Scientist: The starting design is a 64-residue minibinder against a DNA ligase D 3'-phosphoesterase domain-containing protein from Actinomycetota.

The target sequence, possibly a single domain, is: MAAFVLHDHRKPRPHFDLRLEQDGVLRSWAVPKGLPVDPDENRLAISVPDHDLDHLTYSDEDKSIADIGTWTEEDRTERRFVFTLHGRTDDRRYAMIRTPQGWLLHLMSDQDG

The starting binder is: SLAALYYAVLYIMSLPEEIAKKLLIKFYDSLSKKDRKRMYVMAMYLADDDDKELISFIKKNFGQ

Co-folded model of the target and the binder:
Amino acid sequence: MAAFVLHDHRKPRPHFDLRLEQDGVLRSWAVPKGLPVDPDENRLAISVPDHDLDHLTYSDEDKSIADIGTWTEEDRTERRFVFTLHGRTDDRRYAMIRTPQGWLLHLMSDQDG
Amino acid sequence: SLAALYYAVLYIMSLPEEIAKKLLIKFYDSLSKKDRKRMYVMAMYLADDDDKELISFIKKNFGQ
């Protein structure tokens, strides 16, 4: 099963990185304000360089694991990426929509299809 | 790259606000037209919603 980690960084200022295991690496996005918690509030995700799989469980004084688990892909195109994160306490379904400034990250509800 | 631009803006905006403002101007002046627009969007997104002075500064100096 493919793993994910959400890293919480304290420096240079608070921000998050989402990392999804795929094809032997961690596909990574900076998510400066973290994952959306409300379907009405979309957030920015910026594609950043891949990391080695050893990073899945990495932490230090300035970087902690905010969530960890597995993920499943529902849909993937050049403009749209839909996936579910199976985290510590719940499963949440997200969409990323490509824009000129990065990806728009949206928390899907049961009504979003 | 877009990641390099993001990290630069993130690091500049982690500095004390008056220093960050000065460096944002210098950094903006060094960017292409396309990257200036991207920097504006990133800076507006990264600014705390309640920091009305910083938001106003970003709009005034980097907005259209």

How does it sit?

Colleague: All the structures and outcomes here are computed predictions, not measurements. The binder uses its first and third helices. Along the first, Leu2, Ala3, Tyr6 and Tyr7 cover a nonpolar patch formed by target Ala30, Pro32, Ile46 and Val48, while Leu10, Tyr11, Met13 and Ser14 meet the region around target Pro12 and Arg13. On the third, Arg38 reaches target Pro100, and Tyr45 lies against target Pro32 and Leu44. Just beyond, binder Asp48 and Asp49 form salt bridges with target Arg13 and Lys33, respectively.

Scientist: Binder Ala3 rests against target Val48. What does Ala3→Arg do?

Colleague: Predicted affinity decreases, so the starting design remains the reference, the best so far and the base for each new variant. There is no reliable pose, but a long, charged side chain may fit poorly beside a nonpolar valine.

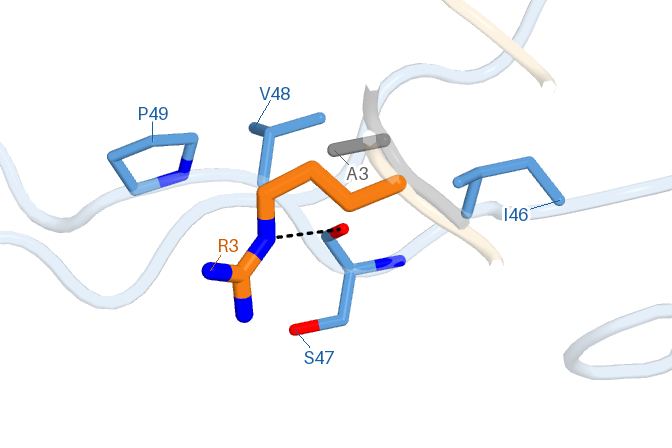
Ala3→Arg is shown near target Ile46, Val48 and Pro49, with the old side chain gray, the new one orange and target residues blue. These views use one predicted model apiece and draw its polar contacts as dashes; some don't hold up in repeat predictions, and the text doesn't count them.

Scientist: Binder Tyr45 and Leu46 both touch target Pro32. The tyrosine also hydrogen-bonds to target Lys33 and Leu44, and the leucine's backbone to target Arg13. What about Tyr45→Phe with Leu46→Phe?

Colleague: The pair lowers predicted affinity and leaves the binder's placement uncertain. One mutation removes a hydroxyl and the other adds bulk, and their effects can't be separated.

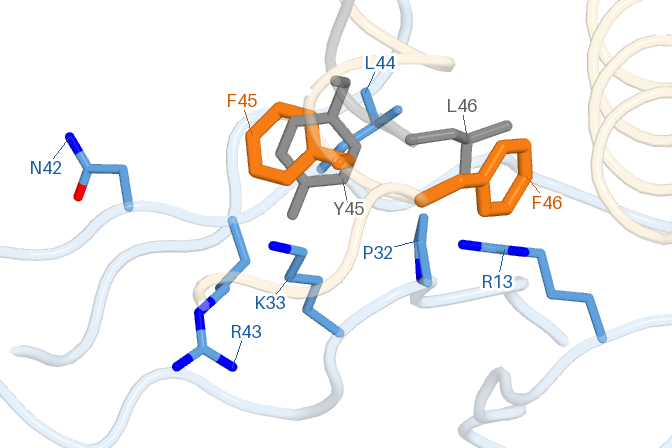
Tyr45→Phe and Leu46→Phe are shown with target Arg13, Pro32, Lys33 and Leu44.

Scientist: On the binder's first helix, Tyr11 lies against target Pro12. How does Tyr11→Trp fare?

Colleague: Predicted affinity is about the same, and the reference keeps tyrosine. Tryptophan only grazes Pro12, so its larger ring seems to add no useful contact.

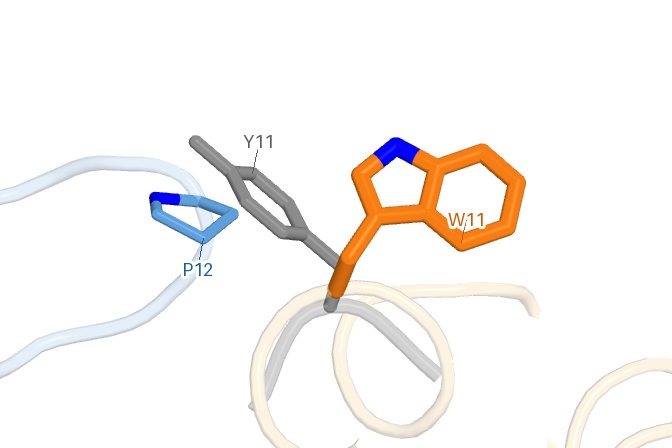
Tyr11→Trp is shown beside target Pro12.

Scientist: Back at binder Ala3, next to target Val48, what happens with Ala3→Leu?

Colleague: Predicted affinity decreases, and no dependable pose emerges. Since both nonpolar leucine and charged arginine do worse than alanine, limited room is a plausible explanation.

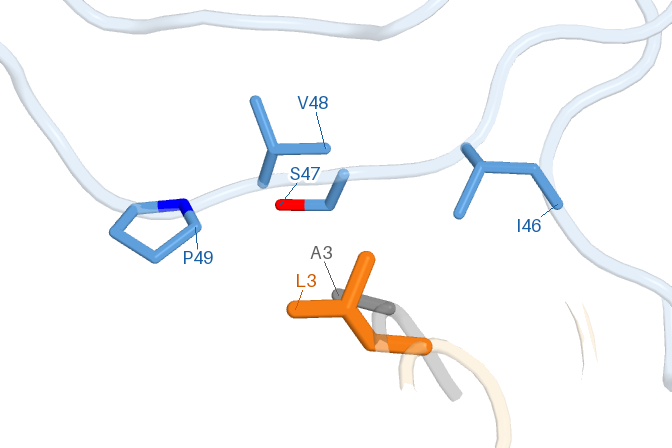
Ala3→Leu is shown with target Ile46, Ser47, Val48 and Pro49.

Scientist: Binder Ser14 touches target Pro12 from late in the first helix. What does Ser14→Glu give?

Colleague: It leaves predicted affinity essentially unchanged, so serine stays. Glutamate could in principle pair with nearby target Arg13, but the pose is too uncertain to show whether it does.

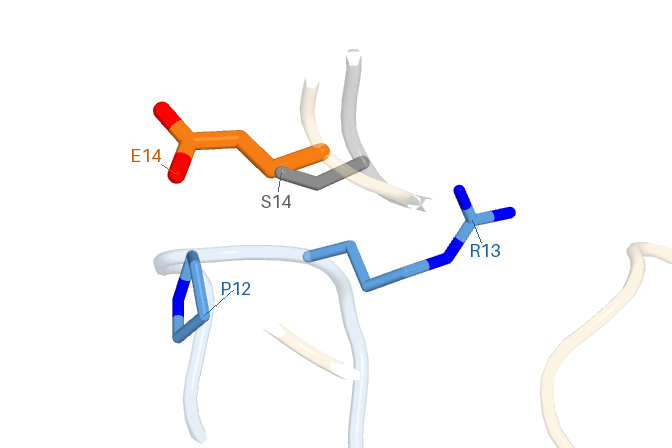
Ser14→Glu is shown near target Pro12 and Arg13.

Scientist: And Ser14→Asp, at that same contact with target Pro12?

Colleague: Here predicted affinity decreases, again without a clear pose. Charge alone can't explain it, given glutamate's result. Aspartate is shorter and generally less favorable in a helix, which may account for the difference.

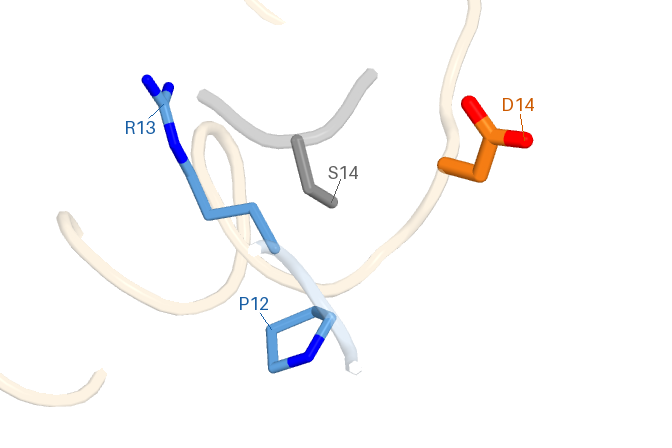
Ser14→Asp is shown near target Pro12 and Arg13, with the variant laid onto the earlier design's pose.

Scientist: Binder Tyr6 covers target Ala30, Pro32 and Ile46, while binder Tyr45 contacts target Pro32, Lys33, Arg43 and Leu44. What comes of Tyr6→Gln with Tyr45→Met?

Colleague: Together they decrease predicted affinity, and the new contacts can't be assigned. Replacing a ring with polar glutamine on a nonpolar patch could be costly, though this variant isolates neither mutation.

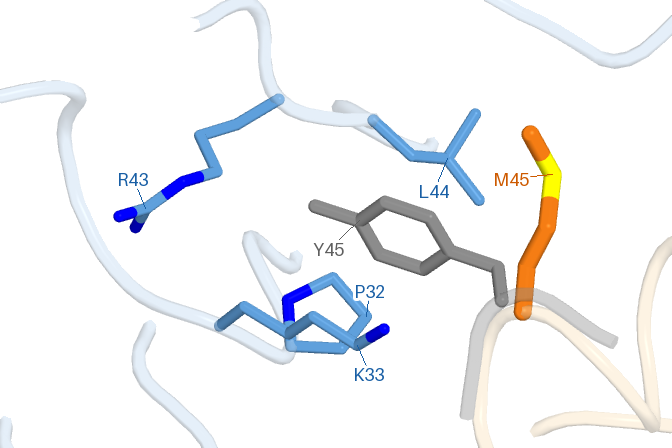
Tyr45→Met is shown with target Pro32, Lys33, Arg43 and Leu44.

Scientist: Binder Arg38, on the third helix, hydrogen-bonds to the backbone of target Pro100. What if Arg38→Glu reverses its charge?

Colleague: Predicted affinity goes down. The binder has no settled placement, but glutamate cannot donate a hydrogen bond to a backbone carbonyl as arginine can, so that link is probably lost.

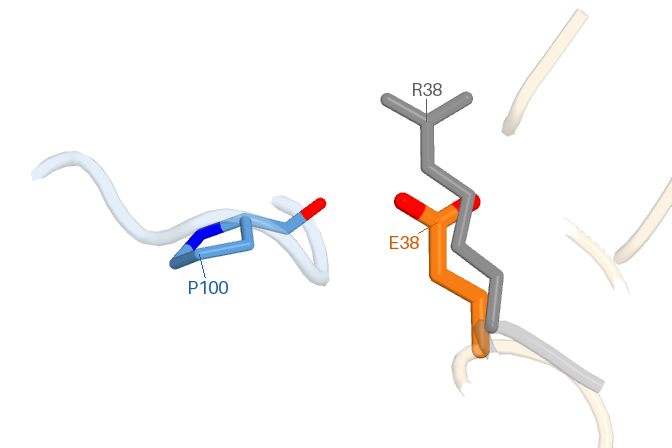
Arg38→Glu is shown beside target Pro100.

Scientist: Near the binder's N-terminus, Leu2 leans on target Ile46. How about Leu2→Phe?

Colleague: That decreases predicted affinity, so the starting design is still the reference. Without a trustworthy pose, I can only suggest that a rigid ring fits there less well than leucine.

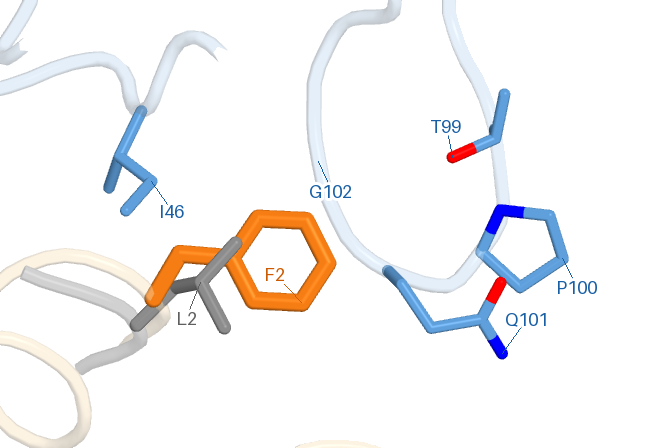
Leu2→Phe is shown with target Ile46, Pro100 and Gln101.

Scientist: What does Tyr6→Trp do where the binder's tyrosine meets target Ala30, Pro32 and Ile46?

Colleague: Predicted affinity increases greatly, and this variant becomes the reference. Trp6 keeps those contacts and also reaches target His15, so the larger ring probably fills the site more completely. Elsewhere, binder Leu46 shifts its packing from target Pro32 to Arg13, binder Ala47 gains a backbone hydrogen bond to target Lys33, and binder Asp48 loses its salt bridge to Arg13.

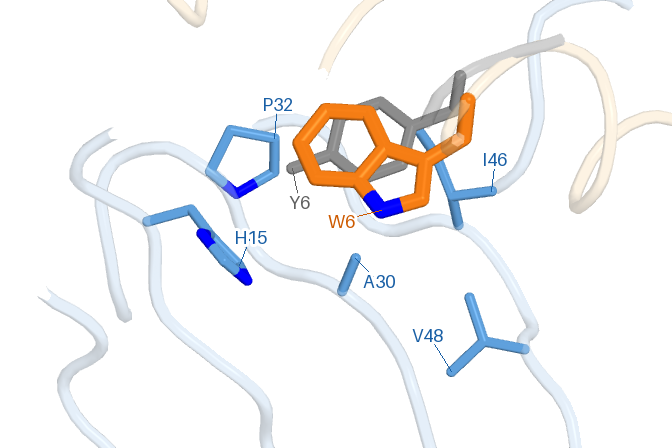
Tyr6→Trp is shown with target His15, Ala30, Pro32 and Ile46.

Scientist: With Trp6 carried forward, binder Tyr11 still lies on target Pro12. What follows from Tyr11→Gly?

Colleague: A decrease in predicted affinity. Glycine makes no lasting contact with the target, and binder Leu10 loses touch with target His15. Tyrosine and tryptophan both serve here, so a side chain may help by covering the proline or by steadying the helix, which glycine tends to loosen.

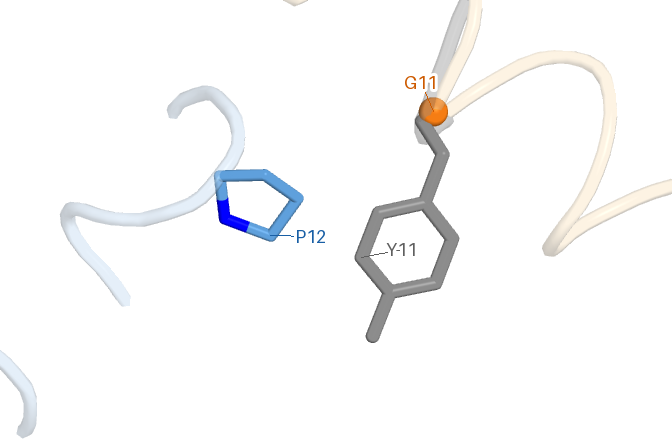
Tyr11→Gly is shown beside target Pro12.

Scientist: Binder Leu46 rests against target Arg13 and hydrogen-bonds to it through its backbone. What is the effect of Leu46→Asp?

Colleague: Predicted affinity decreases sharply. Aspartate still touches Arg13 and forms a salt bridge with it, but the backbone hydrogen bond disappears. Binder Tyr45 also loses its bond to target Leu44, and binder Leu2 leaves target Ile46. The new charge pair apparently can't make up for a disturbed fit.

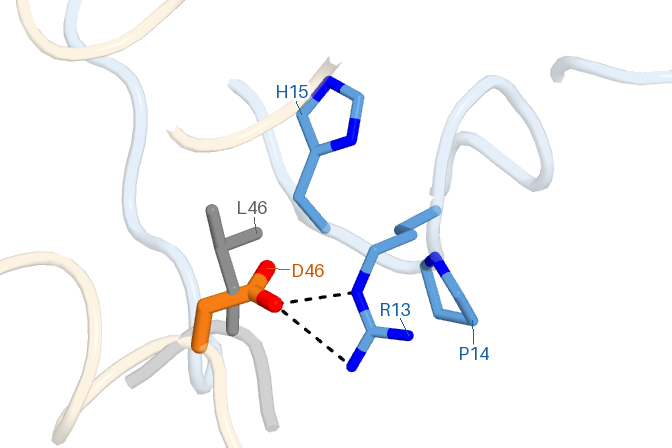
Leu46→Asp is shown with target Arg13, Pro14 and His15.

Scientist: Binder Leu10 sits among target Pro12, Arg13 and His15. How does Leu10→Tyr compare with the reference?

Colleague: It brings a large decrease in predicted affinity, and the binder can't be placed reliably. The space by that target loop may suit leucine yet be too tight for a longer, rigid ring.

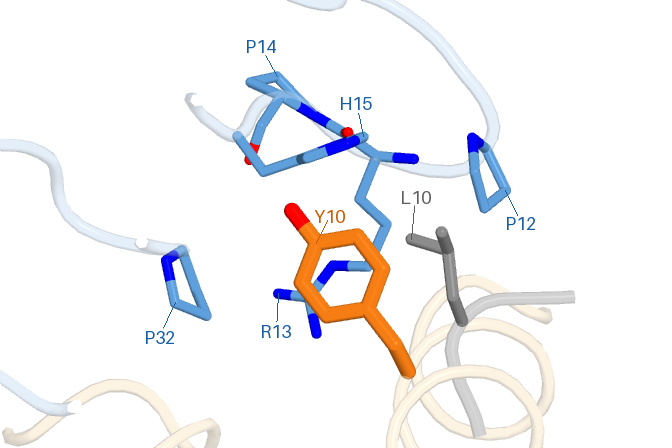
Leu10→Tyr is shown with target Pro12, Arg13, His15 and Pro32.

Scientist: In the reference, binder Arg38 touches target Gln101 as well as bonding to the Pro100 backbone. What about Arg38→Val?

Colleague: Predicted affinity falls steeply. Valine keeps the Gln101 contact but can't make the hydrogen bond. Packing is also lost between binder Leu2 and target Ile46, and between binder Met13 and target Arg13. Taken with the glutamate variant, this suggests that arginine's reach and hydrogen bond help hold the binder in position.

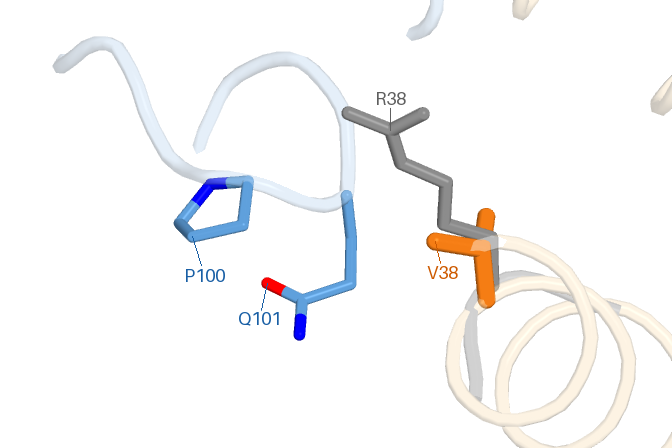
Arg38→Val is shown with target Pro100 and Gln101.

Scientist: Binder Tyr45 contacts target Pro32, Lys33, Arg43 and Leu44, with hydrogen bonds to Lys33 and the Leu44 backbone. What does Tyr45→Glu do?

Colleague: Predicted affinity increases, so Glu45 joins Trp6 in the reference. Glutamate gives up the Arg43 contact and the bond to Leu44, but still touches Pro32, Lys33 and Leu44 and keeps its backbone bond to Lys33. Binder Lys37 now meets target Gln101, and binder Val41 meets target Leu44. A negative charge may suit the neighborhood of target Lys33 and Arg43, although no salt bridge from Glu45 appears.

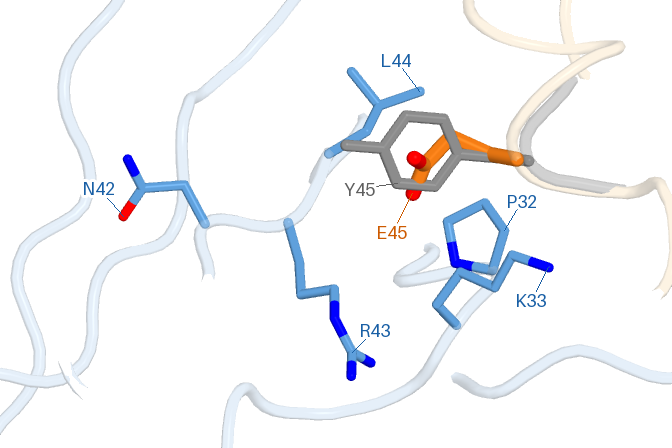
Tyr45→Glu is shown with target Pro32, Lys33, Arg43 and Leu44.

Scientist: Suppose Leu10→Tyr comes with Glu45→Phe, changing the binder's contacts with target Pro12, Arg13 and His15, and with target Pro32, Lys33 and Leu44?

Colleague: Predicted affinity decreases greatly, with no well-defined pose, and neither mutation is kept. Tyr10 alone is very costly on the earlier reference, so it could explain this result, but the share due to Phe45 is unknown.

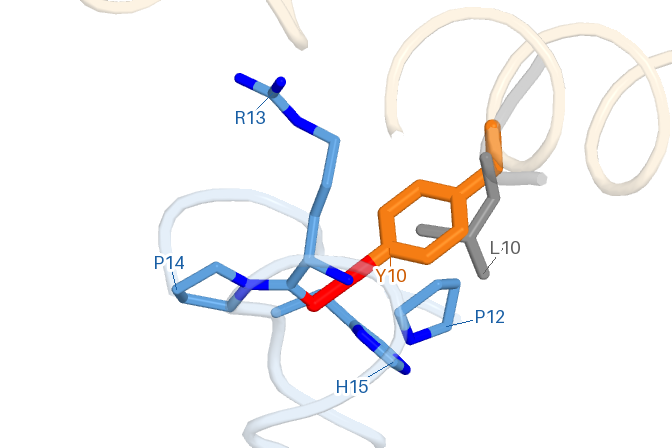
Leu10→Tyr is shown with target Pro12, Arg13, Pro14 and His15.

Scientist: Binder Met42, on the third helix, touches target Ile46, and binder Ala47, in the following loop, bonds through its backbone to target Lys33. How do Met42→Ile and Ala47→Glu fare together?

Colleague: They increase predicted affinity, and both enter the reference. Ile42 keeps the Ile46 contact, while Glu47 loses the backbone bond and only brushes target Arg13 and Lys33. Arg13 gains a salt bridge with binder Asp51 and contact with binder Ser14, but loses its packing against binder Leu46. The recently gained contacts of binder Lys37 and Val41 also go. The rearrangement around Arg13 may help, but neither mutation can be credited alone.

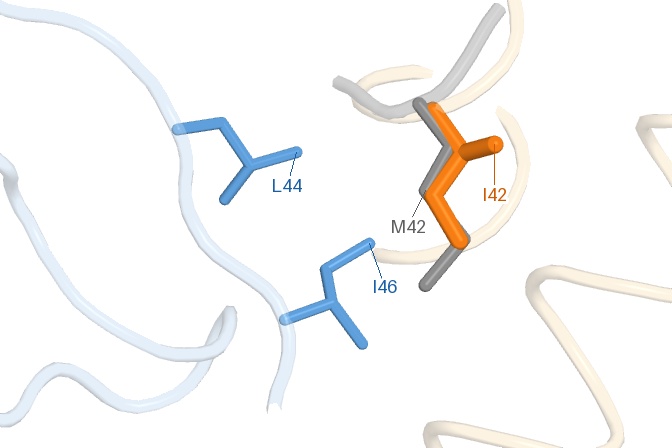
Met42→Ile is shown with target Leu44 and Ile46.

Scientist: Which design is best overall?

Colleague: That one, carrying Tyr6→Trp, Met42→Ile, Tyr45→Glu and Ala47→Glu. Its predicted affinity is far above the starting design's, and its interface is modelled with confidence.

Its sequence is: SLAALWYAVLYIMSLPEEIAKKLLIKFYDSLSKKDRKRMYVIAMELEDDDDKELISFIKKNFGQ

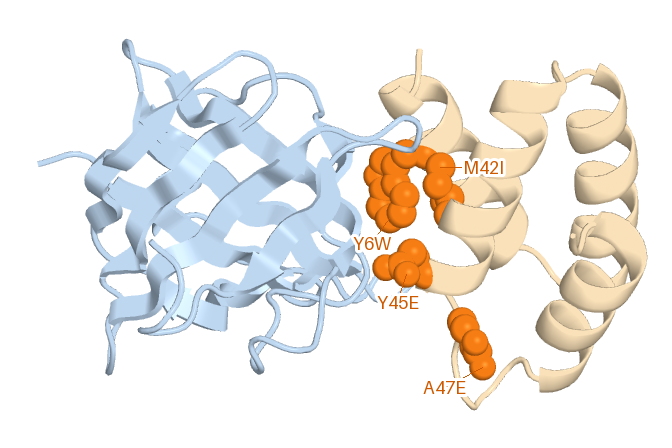
The whole final complex is shown with the target pale blue, the binder pale orange and the side chains that differ from the start as orange spheres.

Scientist: So what does this target want from a binder?

Colleague: The predictions favor tryptophan at binder position 6, the clearest single gain, spanning target His15, Ala30, Pro32 and Ile46. Around it they favor leucine at 2 and 10, a small alanine at 3 and an aromatic side chain at 11. Position 14 accepts serine or glutamate.

On the binder's third helix, they favor arginine at 38 for its bond to the target Pro100 backbone, glutamate over tyrosine at 45 beside target Pro32 and Leu44, and leucine at 46 with its backbone bonded to target Arg13. Binder Ile42 and Glu47 are supported only as a pair.

They argue against extra bulk at binder positions 2, 3 and 10, glycine at 11, aspartate at 14 or 46, and giving up the hydrogen bond at 38. Acidic residues near the target's basic ones help only in some places, and a new salt bridge can accompany much lower predicted affinity when backbone hydrogen bonds and packing are lost.